# Tuning a nanobody against bacterial ribosomal protein bL21

The starting design is a nanobody that lays its CDR2 alongside a strand of bL21, a protein of the large subunit of the bacterial ribosome. All structures and outcomes here are computed predictions, with no experiment behind them.

Target: MHAIFKTGGKQYRVKAGDEFNVEKLADAEAGSEITFDSVLAVGDGDDIAVGQPLVEGATVKATVVDNHRGPKIIVFKKKRRKKYRKKQGHRQSFTRIRITDVVAG

Starting design: EVQLVESGGGLVQTGDSLRLSCAASGSVSDIDSWAWFRQAPGKQRELVARVVKGEGTIYADFAKVRFTISRDTAKQTVYLQMSSLRPEDTAVYYCAVDIDDEKYWGQGTQVTVSS

Numbering runs sequentially along each chain, with no antibody scheme. Binder residues Glu55, Thr57 and Tyr59 form backbone hydrogen bonds with target Asp37, Thr35 and Glu33, respectively, while binder Ile58 rests against target Ala28 and Ile34. Asp27, in a target loop, touches the binder's Phe37 and Leu47 and forms salt bridges with its Arg50 and Lys103.

Each step edits the parent, the best binder design so far.

## 1. Ile58Pro

Problem: What does Ile58Pro do in CDR2?

Solution: It is predicted to be strongly deleterious. Isoleucine lies against target Ala28 and Ile34, whereas the proline variant cannot be placed reliably. Proline probably distorts the backbone pairing on either side.

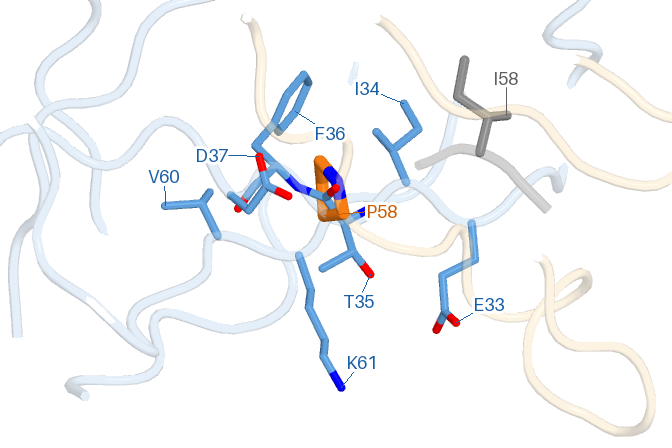
Ile58Pro laid onto the parent's pose near target Glu33, Ile34 and Thr35, with the old side chain gray, the new one orange and target residues blue. Only one of the repeated predictions is pictured each time, with dashes for its possible hydrogen bonds; only those that persist from model to model count as bonds in the text.

## 2. Gly54Asp

Problem: How does an added acid in CDR2, Gly54Asp, fare?

Solution: This is a large predicted loss. Glycine only grazes target Ser38, and with aspartate the binding geometry becomes uncertain. Extra negative charge may be unwelcome near target Asp37.

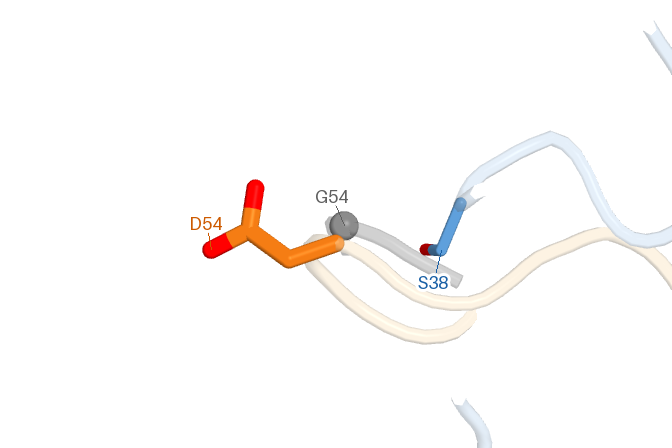
Gly54Asp beside target Ser38.

## 3. Arg50His

Problem: What follows from Arg50His, at the start of CDR2?

Solution: The modelled interaction gets much weaker. Arginine forms a salt bridge with target Asp27, but histidine yields no dependable complex. Shorter and mostly uncharged, it is probably a poor partner for that acid.

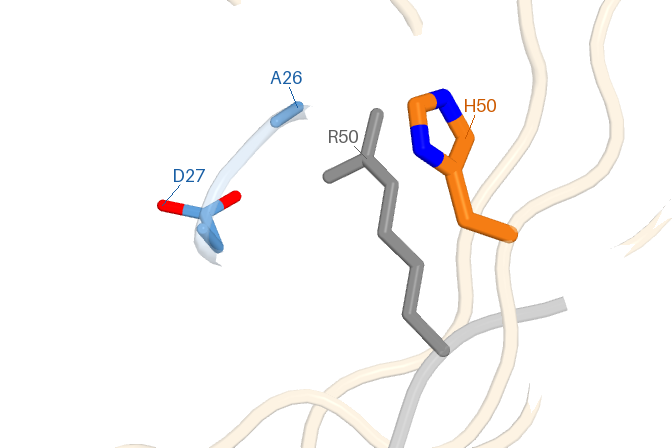
Arg50His with target Ala26 and Asp27.

## 4. Glu55Val

Problem: What if Glu55Val swaps a CDR2 acid for a branched hydrocarbon?

Solution: The result is a large predicted gain, and it becomes the parent. Glutamate's hydrogen bonds to target Thr7 and Gly8 go, while the backbone bond to Asp37 stays. Valine settles against target Phe36, and covering that nonpolar ring may explain the gain.

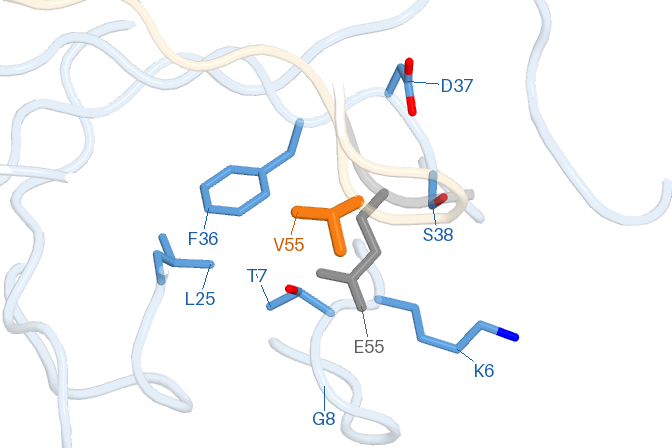
Glu55Val among target Thr7, Gly8, Phe36 and Asp37.

## 5. Val55Ala

Problem: Does trimming that side chain with Val55Ala matter?

Solution: It is expected to hurt badly. Valine touches target Phe36 and pairs with the backbone of Asp37, but alanine leaves the docking unresolved. A lone methyl is probably too short to reach the ring.

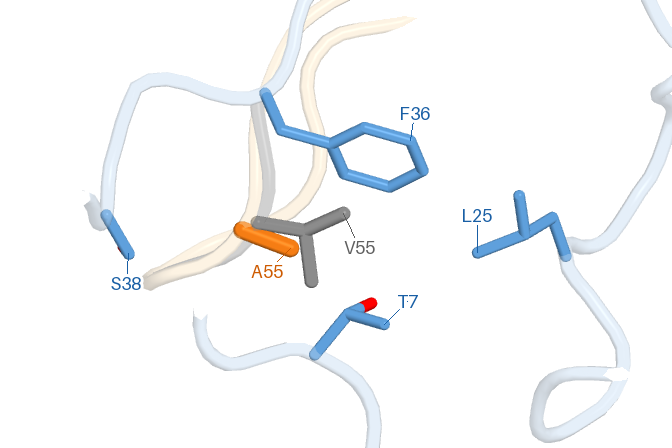
Val55Ala near target Thr7, Leu25 and Phe36.

## 6. Gly56Ile

Problem: What does Gly56Ile do by adding bulk next door?

Solution: It is predicted to be neutral, so the parent stays. Glycine skims the target strand, while isoleucine reaches Phe36. However, binder Val55 loses that ring and Arg50 loses a hydrogen bond to target Ala26, so the changes may cancel.

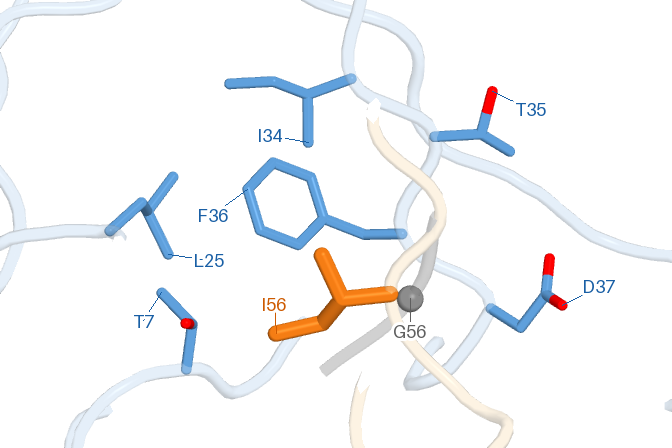
Gly56Ile along target Ile34, Thr35, Phe36 and Asp37.

## 7. Gly54Asn + Lys103Arg

Problem: How does Gly54Asn + Lys103Arg, spanning CDR2 and CDR3, turn out?

Solution: The pair is predicted to be beneficial, and both edits carry forward. Position 54 retains the parent's backbone hydrogen bond to target Ser38, and position 103 its salt bridge to Asp27. These unchanged contacts do not explain the gain, and neither edit can be credited alone.

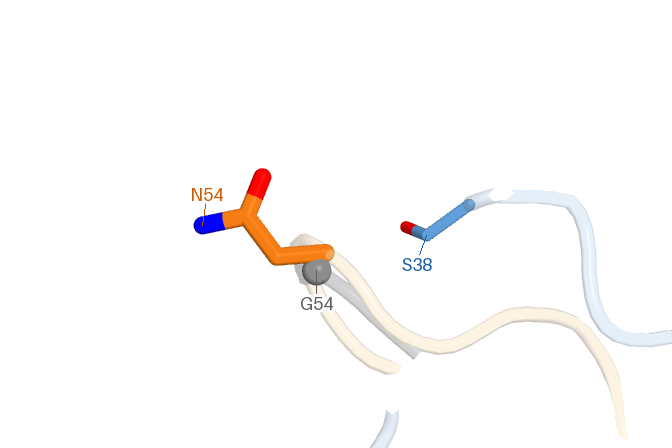
Gly54Asn next to target Ser38.

## 8. Arg103Gln

Problem: What happens when Arg103Gln removes a CDR3 charge?

Solution: The design is less likely to bind, by the model. Glutamine makes no lasting target contact in place of the salt bridge to Asp27, suggesting that the charge matters. Binder Arg50 also loses its bond to target Ala26.

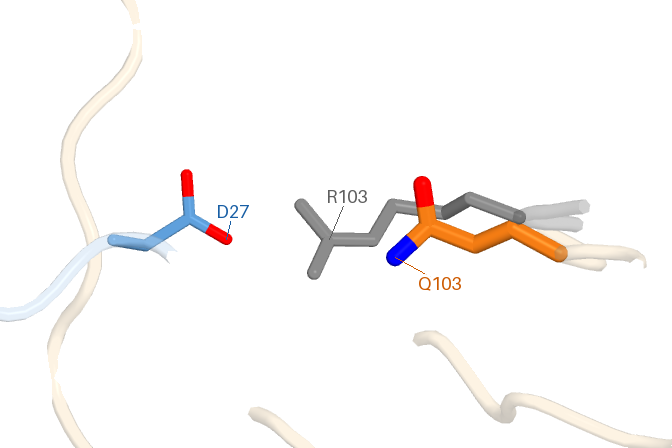
Arg103Gln and target Asp27.

## 9. Arg103Val

Problem: And a nonpolar replacement, Arg103Val?

Solution: The predicted loss is large. Without arginine's salt bridge to target Asp27, no trustworthy arrangement emerges. Valine offers an acid neither charge nor side-chain hydrogen bonds, which may be why it fares worse than glutamine.

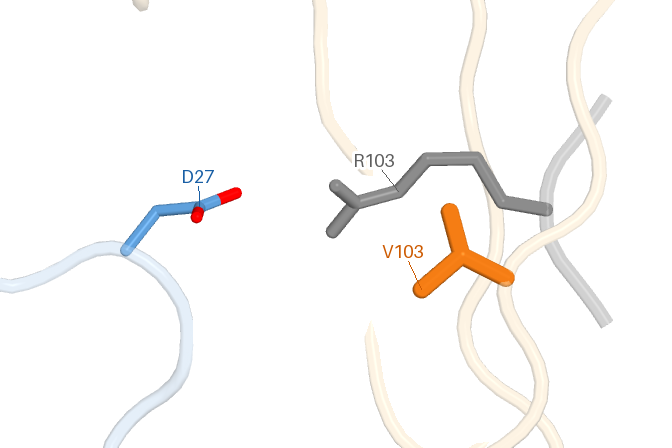
Arg103Val with target Asp27.

## 10. Arg50Lys

Problem: Does exchanging one CDR2 base for another, Arg50Lys, make a difference?

Solution: It is expected to help, and the variant becomes the parent. Lysine preserves the salt bridge to target Asp27 and the hydrogen bond to Ala26's backbone. Binder Asp98 now lies close to Asp27, a like charge, so the contacts offer no clear reason for the gain.

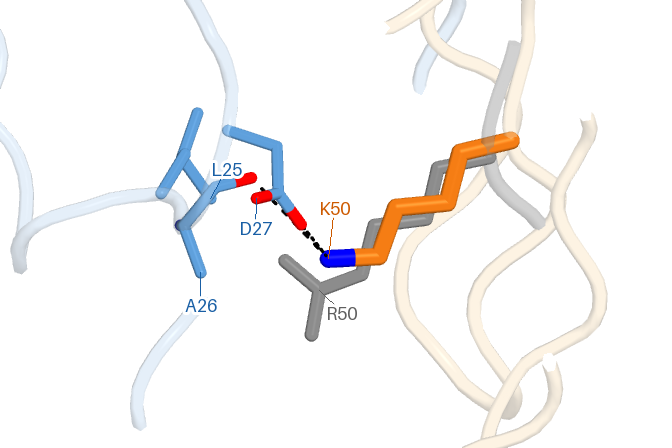
Arg50Lys beside target Leu25, Ala26 and Asp27.

## 11. Val55Glu

Problem: What does the reversal Val55Glu do in this parent?

Solution: The modelled interaction is about unchanged, and valine stays. Glutamate trades contact with target Phe36 for a hydrogen bond to Thr7 and keeps the backbone bond to Asp37, while binder Lys50 presses against target Asp27. Valine's earlier advantage apparently depends on the rest of the binder.

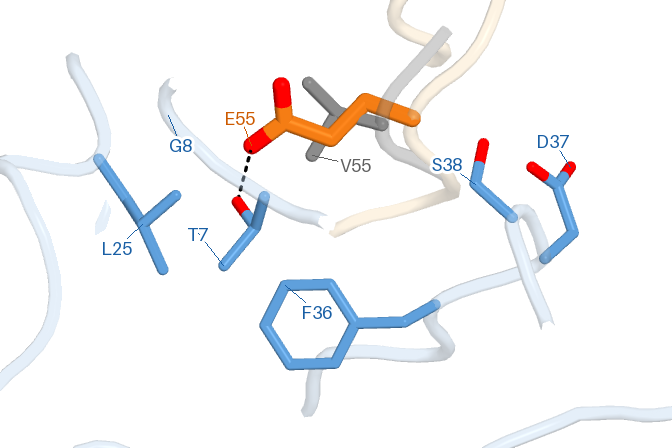
Val55Glu amid target Thr7, Phe36 and Asp37.

## 12. Lys50His

Problem: How does histidine fare in this setting, as Lys50His?

Solution: It is predicted to be deleterious. A hydrogen bond to target Asp27 replaces lysine's salt bridge, and the bond to Ala26 disappears. As in step 3, a full positive charge seems preferable.

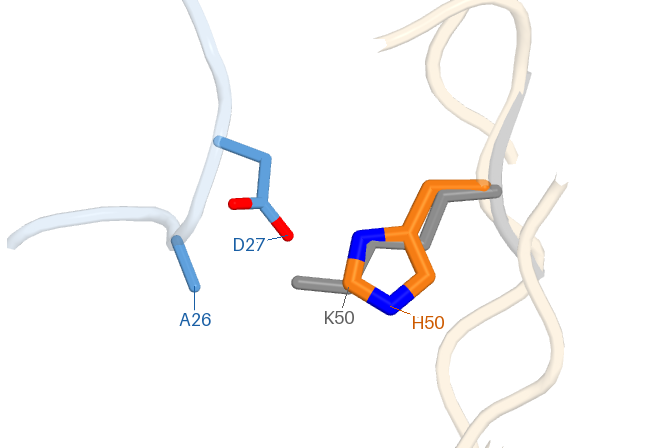
Lys50His near target Ala26 and Asp27.

## 13. Asp30Ser + Ser33Ala

Problem: What comes of Asp30Ser + Ser33Ala in CDR1?

Solution: The pair is predicted to be neutral and is not kept. Neither position engages the target consistently, before or after. Binder Lys50 nestles against target Asp27, with no evident benefit.

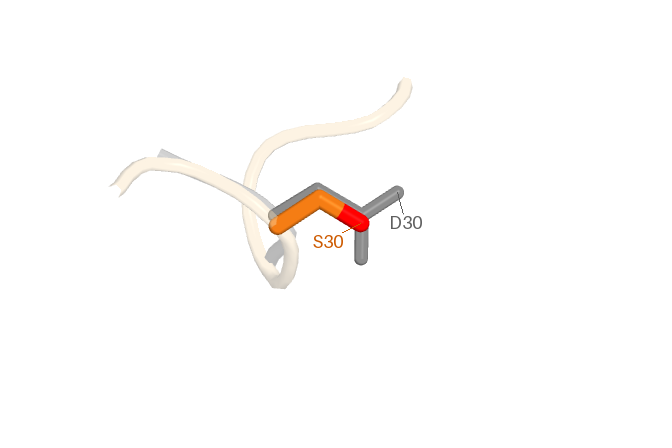
Asp30Ser, with no target residue near enough to draw.

## 14. Gly56Asn + Arg103Ser

Problem: What if Gly56Asn + Arg103Ser puts small polar side chains in CDR2 and CDR3?

Solution: By the model, binding becomes far less likely. The parent's Gly56 brushes the target strand and its Arg103 pairs with Asp27, but the variant has no reliable placement. Losing the salt bridge is a plausible cause given steps 8 and 9, though the edits' effects cannot be separated.

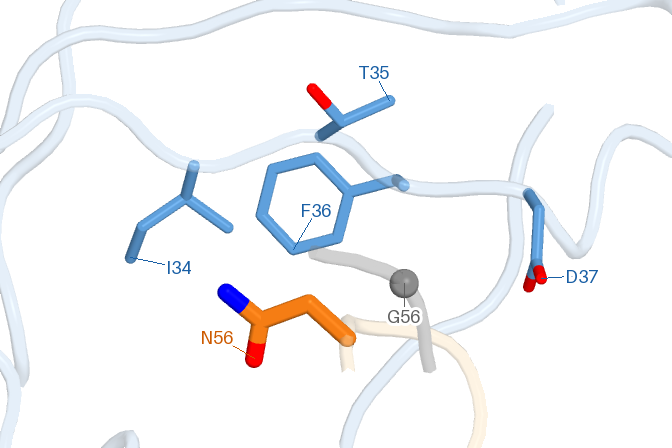
Gly56Asn alongside target Ile34, Thr35, Phe36 and Asp37.

## 15. Gly56Lys

Problem: How does a long, basic side chain fare here, with Gly56Lys?

Solution: Little change is predicted, so glycine remains. Lysine leans on target Ile34 and Phe36, and binder Lys50 on Asp27. Perhaps offsetting this, binder Phe37 loses touch with target Asp27, and the hydrogen bonds to target Ala26 and Ser38 go.

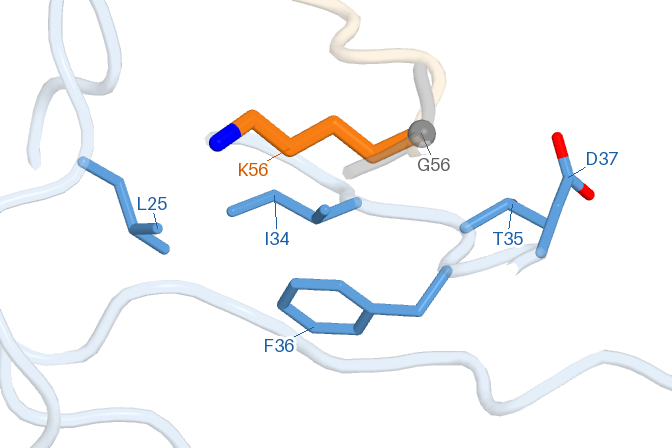
Gly56Lys by target Leu25, Ile34 and Phe36.

## 16. Asn54Ser + Ile58Asn

Problem: What is the effect of Asn54Ser + Ile58Asn, both in CDR2?

Solution: Together they are expected to hurt severely. The parent's Asn54 bonds through its backbone to target Ser38 and its Ile58 covers Ala28 and Ile34, whereas the variant's position is uncertain. A polar amide may suit that nonpolar patch poorly, but neither edit is tested alone.

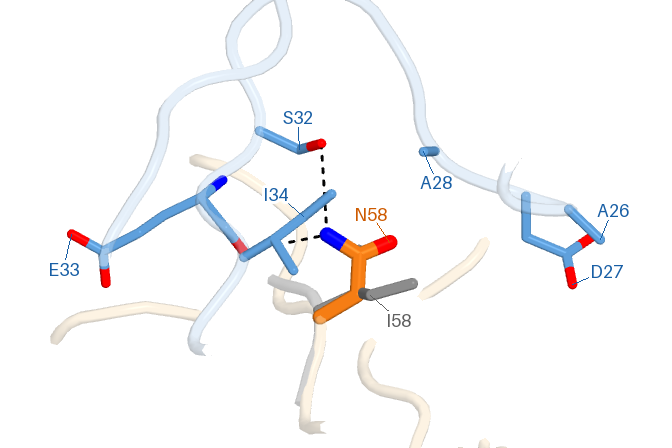
Ile58Asn near target Ala28, Ser32 and Ile34.

## 17. Ile58His

Problem: What does a ring at this position, Ile58His, do?

Solution: The modelled interaction weakens sharply. Histidine still meets target Ala28 and Ile34 and adds a hydrogen bond to Ser32, while binder Phe37 loses contact with target Asp27. The polar ring may fit this patch less well than isoleucine, despite the extra bond.

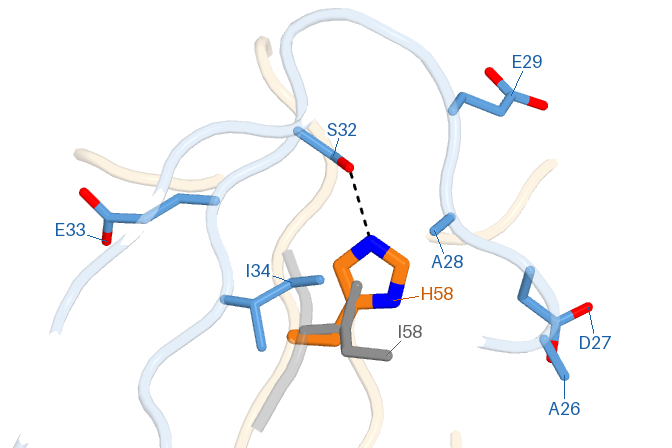
Ile58His with target Asp27, Ala28, Ser32 and Ile34.

## What bL21 wants from a binder

The best design comes from step 10 and carries Arg50Lys + Gly54Asn + Glu55Val + Lys103Arg. It is a large predicted gain over the start, with a confidently modelled interface.

Final design: EVQLVESGGGLVQTGDSLRLSCAASGSVSDIDSWAWFRQAPGKQRELVAKVVKNVGTIYADFAKVRFTISRDTAKQTVYLQMSSLRPEDTAVYYCAVDIDDERYWGQGTQVTVSS

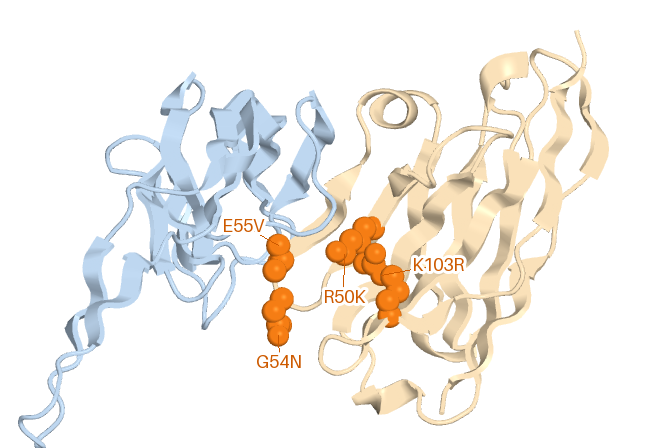
The final complex, with the target pale blue, the binder pale orange and side chains that differ from the start as orange spheres.

The predictions favor positive charge around target Asp27, best supplied here by binder Lys50 and Arg103, with framework Phe37 and Leu47 alongside. They also favor keeping binder positions 55, 57 and 59 paired with the target backbone, and a nonpolar isoleucine at 58 over target Ala28 and Ile34.

Binder position 55 appears to need enough side chain to reach a partner: valine meets target Phe36, and in the later parent glutamate does about as well, bonding to Thr7. Glycine or asparagine suits position 54. Added bulk at 56 and the tested CDR1 pair bring no predicted benefit.

The predictions argue against uncharged replacements at 50 or 103, aspartate at 54, alanine at 55, and proline or polar side chains at 58.